# Designing a nanobody against an Actinomycetota endonuclease

The target is an endonuclease from Actinomycetota, possibly just one domain of it: MAEILARDGAECIWCRRPIDVGLVEATTEHLVPRIKGGPSIIENEVAACRRCNGQRGHVTPAEWIDECERRGWEPNRTAVIAALRRLETAFAERGGMRRIRPYVASQLRRLTKHERKN

The starting binder is a 125-residue nanobody (VHH): QVQLVESGGGSVQAGGSLRLSCAASGRTSSIPNMAWFRQAPGKERENVAVIWLRLGLTYYAESVKGRFTISRDNAKNTVYLQMNSLKPEDTAVYYCAASKSTGGRVTDPNSFDYWGQGTQVTVSS

Structure prediction before any mutation:
Amino acid sequence: MAEILARDGAECIWCRRPIDVGLVEATTEHLVPRIKGGPSIIENEVAACRRCNGQRGHVTPAEWIDECERRGWEPNRTAVIAALRRLETAFAERGGMRRIRPYVASQLRRLTKHERKN
Amino acid sequence: QVQLVESGGGSVQAGGSLRLSCAASGRTSSIPNMAWFRQAPGKERENVAVIWLRLGLTYYAESVKGRFTISRDNAKNTVYLQMNSLKPEDTAVYYCAASKSTGGRVTDPNSFDYWGQGTQVTVSS
């Protein structure tokens, strides 16, 4: 947790609510869910409030960002893209994890395509 | 406003220990985190340790991990830095810092609104 907060700041990546002042319960979650083959490495972990972590379930980062925006929230799209790119770097440097590479590439394409149309 | 006053600096031989204190006063009830930074001559100010006061979490720079411990006094508005196994490379002015806002990168000095005057730590070989 502390390393994630130092890296990303002390707010929920999805709803942007502060997680360091007792307003909401802080959790860590896998950006690529474990059930989808997401590894237990720091590059795949982000800070989220308990609500967003619970409501997201196994939804992809891009689909969840779309749902957050539909709800009127301002998800941290830039931080999510950065996290997916850190995963790509981790794949290249460490090897393995090839099973989730298409998932990460697809999510990056979707998120950067949406950004380009704005 | 918040005021921060450091104390406990001094000179020690390598391998020695020092304990720094940072007393906070003023409107301290809403401060989410406090930190220690240090600056050696000719270098940029760098983060040493952070404590998220309500979460009870601590963070350390890699260069001090396992040697330094940040803590707080629950009865006082005071944060401590216990520095063990000191090295000449730890020689610097040590600053206490606090932020009034949430979020932001705690390794960036610009994320902090309040600063103490600094206390000199000198470690001789």

The site lies near the target's N-terminus. It takes in M1, a helix running from A2 to D8, and the loop residues G9 to E11 and P18 to G22. Numbering is sequential along each chain, with no antibody scheme applied.

All structures and changes in binding here are computational predictions, and none has been checked by experiment. Each design is made from, and compared with, the best one so far, which I call the parent. The first parent is the starting nanobody, which cannot be placed on the target with confidence.

## The CDR2 and CDR3 loops

R54T/L55Y/L57H, all in the binder's CDR2, ranks lower than the parent. The mutations remove a positive charge and swap two leucines for rings. Neither version has a reliable pose, so contacts cannot explain the difference.

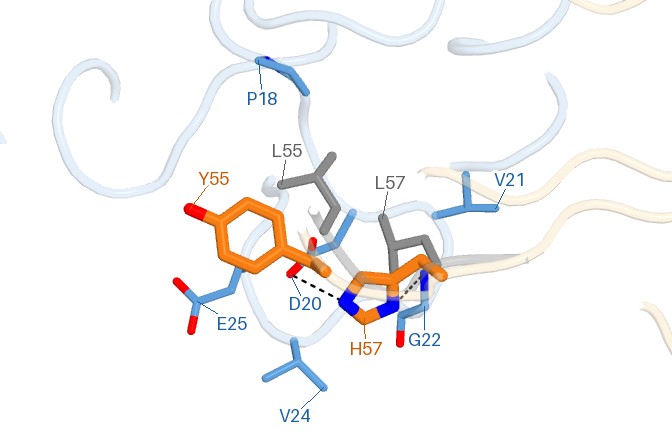
L55Y and L57H near target P18, D20, V21 and G22, with the old binder laid onto the new pose; in close-ups, old side chains are gray, new ones orange and target residues blue. Dashes in these pictures mark polar contacts in a single prediction; a bond that most other predictions lack is treated as absent in the text.

With S99T/G104H/T107I in CDR3, predicted affinity is higher, and the model now settles on a pose. The binder's H104 grazes target G9 and A10, I107 lightly meets A6 on the helix, and T99 has no consistent partner. Isoleucine is a reasonable match for an alanine methyl group, and replacing glycine may stiffen the loop, but the credit cannot be divided among the three. This design becomes the parent.

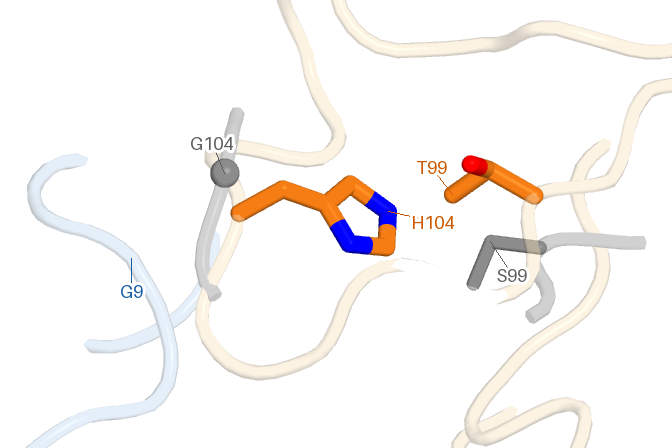
G104H and S99T, with target G9.

L57Y/V106D is predicted to be very harmful. In the parent, L57 of CDR2 rests against target M1, and V106 of CDR3 against A6. With the mutations, the pose becomes uncertain. Tyrosine may be too bulky for the first spot, and aspartate brings a charge to a nonpolar contact at the second. Either could be responsible.

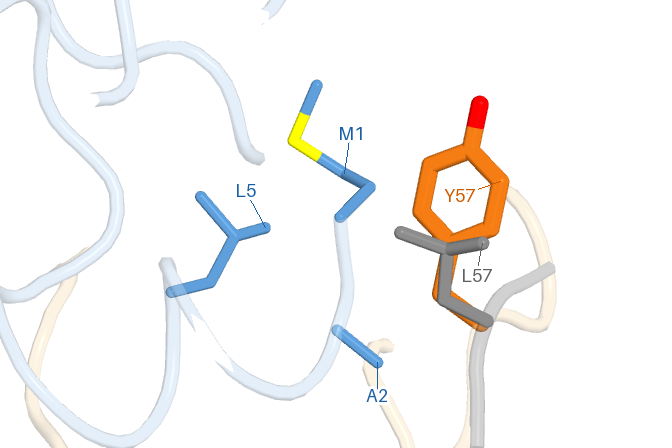
L57Y beside target M1, A2 and L5, with the variant laid onto the parent's pose.

## Around target D20

The CDR3 pair T102I/G103D also ranks far lower. The parent's T102 lies against target P18 and V21, while the backbone of G103 hydrogen-bonds to D20. The variant has no dependable pose. An aspartate next to the acidic D20 and E11 is a plausible cause, though the isoleucine arrives with it and cannot be cleared.

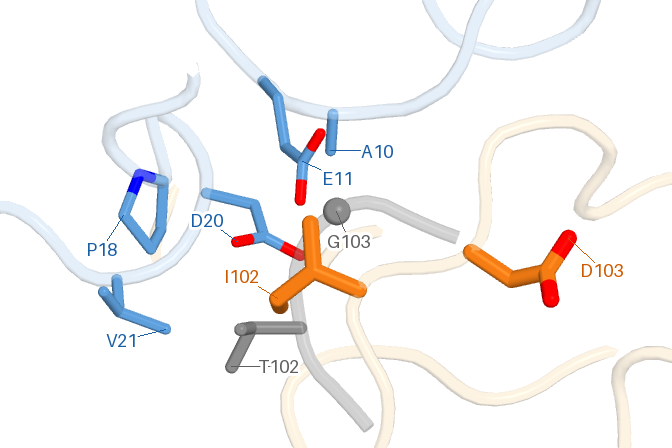
T102I and G103D among target A10, E11, P18, D20 and V21.

Predicted affinity drops steeply with L55Q alone. This CDR2 leucine nestles against target I19 and D20, and with glutamine the model no longer finds a convincing placement. The two side chains are similar in size, which suggests that the leucine's hydrophobic character matters here, even with an aspartate close by.

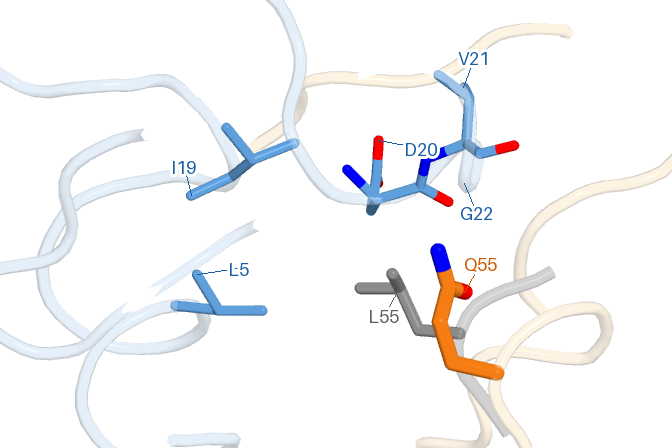
L55Q beside target L5, I19, D20 and V21.

N33T/R105A is predicted to be harmless but no improvement. Position 33 in CDR1 only brushes target D20, before and after. In CDR3, R105 gives up its hydrogen bond to the backbone of target R7, and the alanine just skims A6, R7 and G9.

The interface also rearranges. T102 and the G103 backbone gain hydrogen bonds to target E11, and V106 forms a backbone-to-backbone bond with A6, while L57 leaves M1 and T102 leaves V21. These gains may offset the losses. The parent stays as it is.

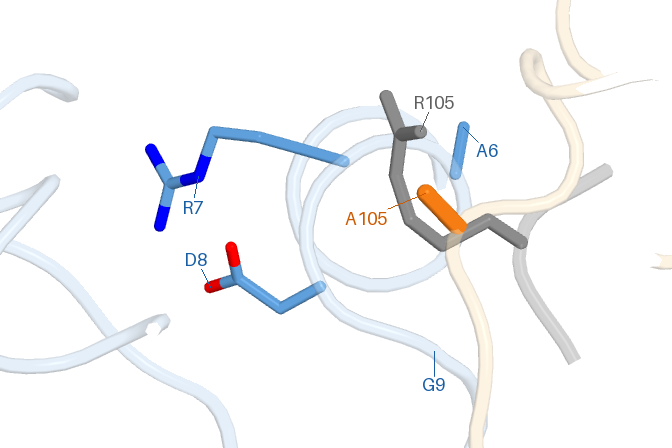
R105A beside target A6, R7, D8 and G9.

T58D/T102R ranks about level with the parent. Position 58 in CDR2 is marginal to target A2 as either residue. Arginine at 102 keeps the contact with target P18 but loses the one with V21, and it forms no salt bridge with the nearby acids. Its long aliphatic stem may partly stand in for threonine. Neither mutation is kept.

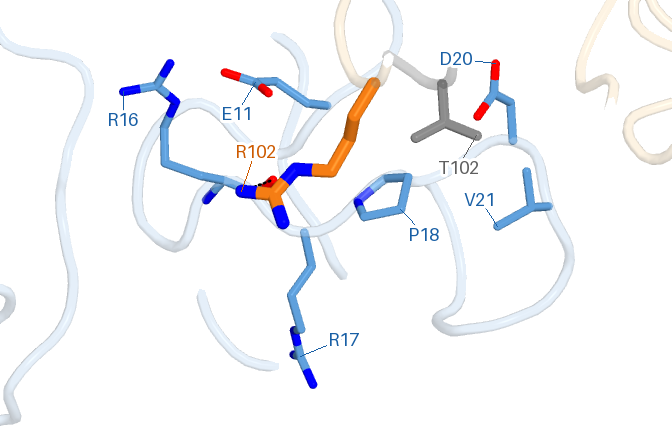
T102R near target E11, P18, D20 and V21.

L55F is predicted to be harmful. Phenylalanine is hydrophobic, yet the leucine's fit against target I19 and D20 gives way to an uncertain pose. Together with the glutamine result, this suggests that shape matters as well as polarity: a rigid, flat ring may not go where a branched leucine does.

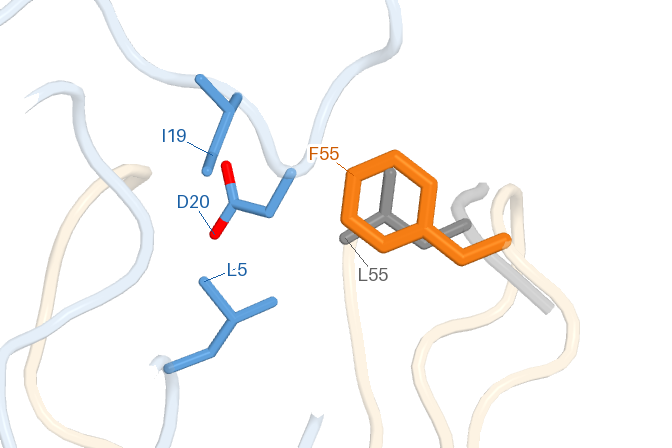
L55F beside target L5, I19 and D20.

## CDR1 and the flanks of CDR3

P32Y in CDR1 ranks far higher. The proline sits against target D20, whereas the tyrosine lies on V21, a good nonpolar partner for an aromatic ring. Next door, the binder's N33 gains a hydrogen bond to D20, and H104 gains a backbone-to-backbone bond with A10. In exchange, R54 loses its hydrogen bond to the V21 backbone, and V106 comes off A6.

My reading is that the ring covers the valine while the removal of proline lets CDR1 offer D20 a polar partner. This single mutation accounts for the gain, and the design becomes the parent.

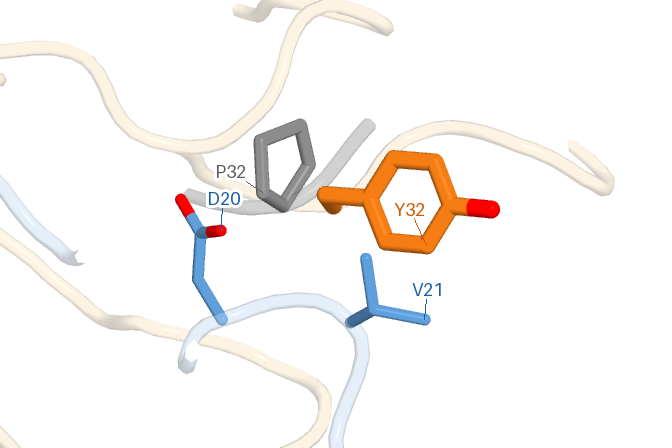
P32Y beside target D20 and V21.

Predicted affinity is lower for K100V. Neither lysine nor valine at this CDR3 position makes lasting contact with the target. Elsewhere, the binder's T102 gains contact with target P18, and W52 loses contact with D20. The effect is presumably indirect, and these shifts do not clearly explain it.

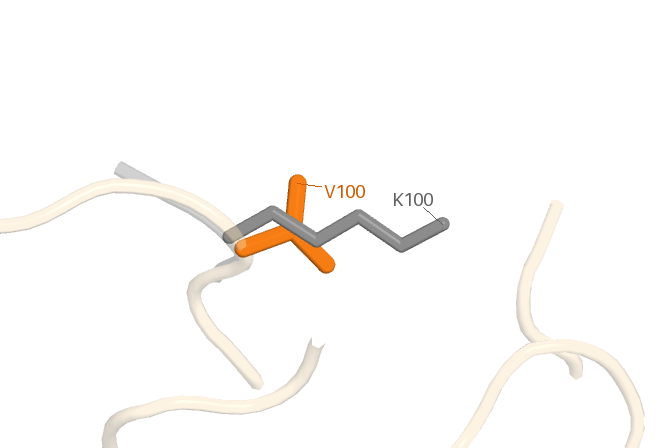
K100V, with no target residue close enough to be drawn.

K100V/F112L, made from the same parent, is predicted to be helpful. Neither CDR3 position engages the target steadily, and the shifts match those of K100V alone: T102 gains P18 and W52 loses D20. The contacts therefore do not explain the reversal. F112L makes the difference when V100 is present, perhaps by changing how the loop folds against the nanobody, but it is not tested alone. Both mutations go into the new parent.

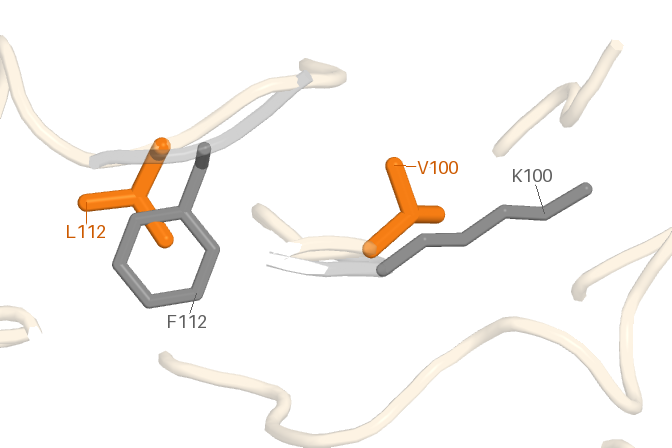
K100V and F112L, with no target residue close enough to be drawn.

S101R leaves predicted affinity essentially unchanged and is not kept. Serine at this CDR3 position makes only glancing contact with target D20, and arginine does no more, despite its complementary charge. The salt bridge between the binder's framework K65 and target E3 also disappears, which hints that this bridge is dispensable.

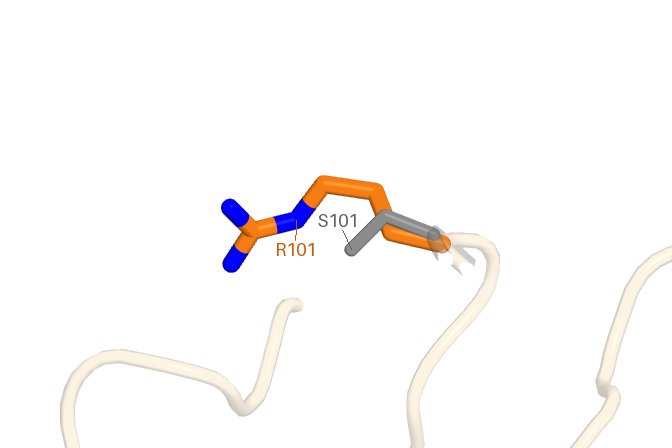
S101R, with no target residue close enough to be drawn.

## Along the helix and the adjoining loop

W52R/S101G/I107T ranks far below the parent. W52 in CDR2 normally covers target A2, L5 and A6, a nonpolar face of the helix, and I107 also leans on A6. S101 is at the fringe of D20. The variant cannot be placed reliably. Putting a charged and a polar side chain on that helix face is the likeliest cause, although glycine could also loosen CDR3.

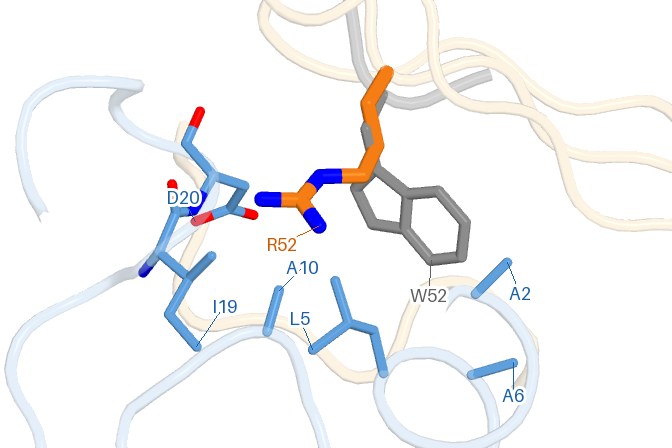
W52R near target A2, L5, A6 and I19, with the variant laid onto the parent's pose.

S101W lowers predicted affinity. The tryptophan only brushes target D20, just as serine does, and the other contacts are unchanged, so they offer no explanation. Since arginine is tolerated here, size alone is unlikely to be the problem. The rigid ring may simply be awkward for the loop.

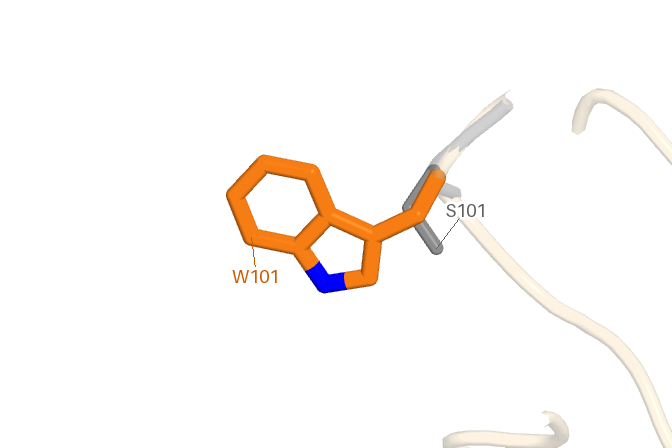
S101W, with no target residue close enough to be drawn.

L55Y, this time by itself, is predicted to be strongly harmful. The leucine's contact with target I19 and D20 is again replaced by an unresolved pose. Tyrosine combines a ring with a polar group, so the result agrees with both L55F and L55Q. The spot appears to want a compact aliphatic side chain.

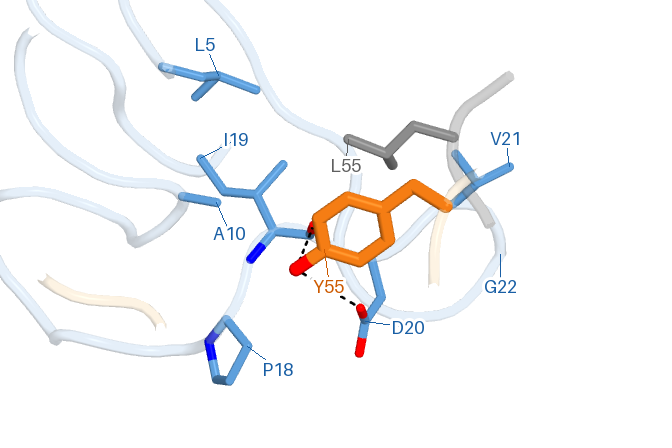
L55Y near target L5, I19, D20 and V21.

Predicted affinity is much lower for L57V/G103E. The shorter valine contacts target A2 in place of M1. At 103, glycine's backbone hydrogen bonds to A10 and D20 are gone, and the glutamate sits close to the like charge of target E11. The binder's T102 also loses D20 and V21, and R105 loses D8, although W52 regains D20. Repulsion that displaces CDR3 would fit this pattern, but the valine may contribute.

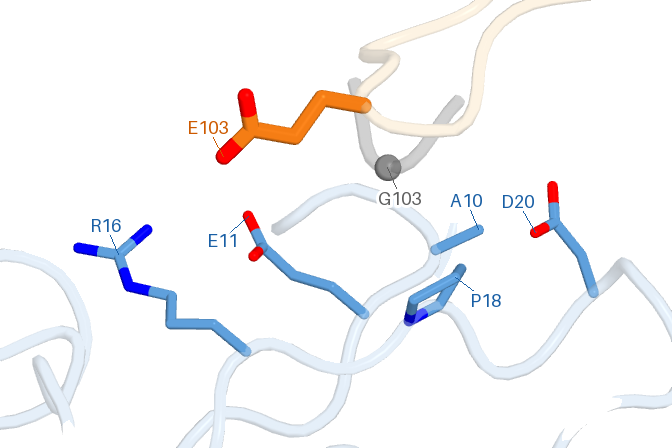
G103E among target A10, E11, P18 and D20.

R105Q ranks far lower. Glutamine keeps the hydrogen bond to the backbone of target R7 and still lies against that residue, but it loses arginine's contacts with D8 and G9. Across the interface, the binder's Y32 and R54 both leave V21, and N33 loses its bond to D20. Y32 instead meets A10 and hydrogen-bonds to the I19 backbone, while R54 forms a salt bridge with D20.

The new polar contacts evidently do not make up for the disruption. Still, R105A was tolerated alongside N33T in an earlier parent, so arginine may matter mainly for holding this particular arrangement together.

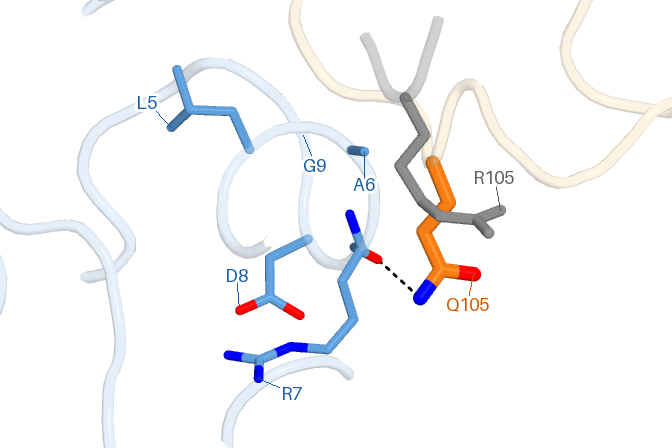
R105Q beside target A6, R7, D8 and G9.

N33I/G103S is predicted to be very harmful. In the parent, the N33 side chain and the G103 backbone both hydrogen-bond to target D20, and G103 also pairs with the A10 backbone. The variant has no trustworthy pose. Isoleucine cannot make asparagine's side-chain bond, and even serine may crowd the place where glycine sits. The two effects cannot be separated.

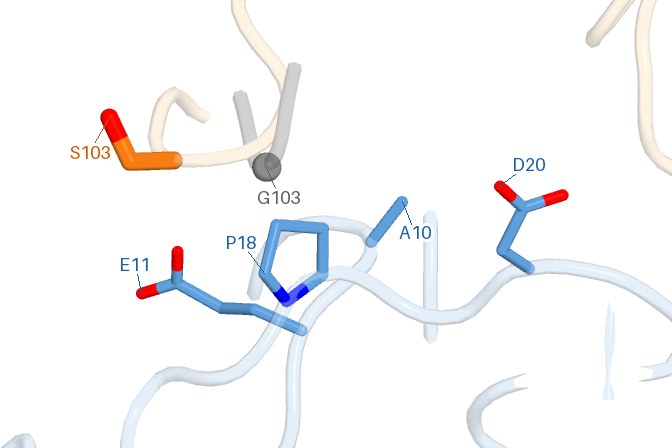
G103S among target A10, E11, P18 and D20.

## What this target wants from a binder

The best design carries P32Y/S99T/K100V/G104H/T107I/F112L. It ranks far higher than the start, and its interface is predicted with confidence: QVQLVESGGGSVQAGGSLRLSCAASGRTSSIYNMAWFRQAPGKERENVAVIWLRLGLTYYAESVKGRFTISRDNAKNTVYLQMNSLKPEDTAVYYCAATVSTGHRVIDPNSLDYWGQGTQVTVSS

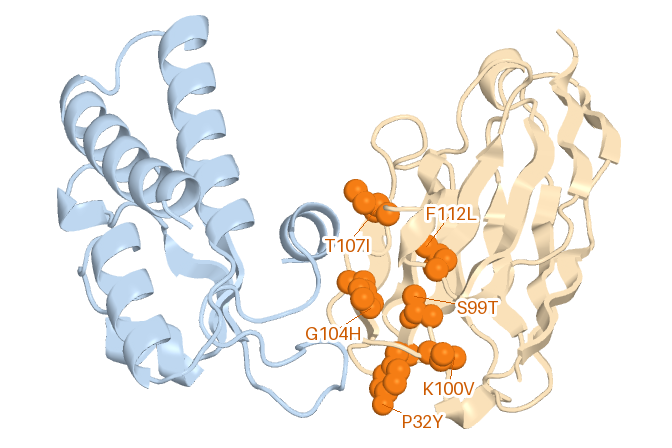
The whole final complex, with the target pale blue, the binder pale orange and the side chains that differ from the start shown as orange spheres.

On the target's helix, the predictions favor nonpolar cover. The binder's W52 spans A2, L5 and A6, Y59 lies along A2, E3 and A6, and I107 adds to the contact with A6. L57 reaches M1 just before the helix. At the helix's other end, R105 bonds to the R7 backbone and lies across R7, D8 and G9, where glutamine is a poor substitute.

On the target's loop, they favor tyrosine at binder position 32 against V21, joined there by R54 and T102, and leucine at 55 against I19 and D20. P32Y and the L55 variants give the clearest evidence, since they are tested singly. D20 takes hydrogen bonds from N33 and the G103 backbone, while the backbones of G103 and H104 pair with A10. Glycine is the safest choice at 103, as every replacement ranks far lower, though always alongside another mutation. Away from the target, V100 and L112 are favored as a pair.

The predictions argue against aromatic or polar residues at 55 and tryptophan at 101. With less certainty, they also disfavor polar or charged groups on the helix's nonpolar face and acidic side chains near target E11 and D20. Adding arginine at 101 or 102 brings no predicted gain, so close fit and backbone hydrogen bonds look more useful here than extra positive charge.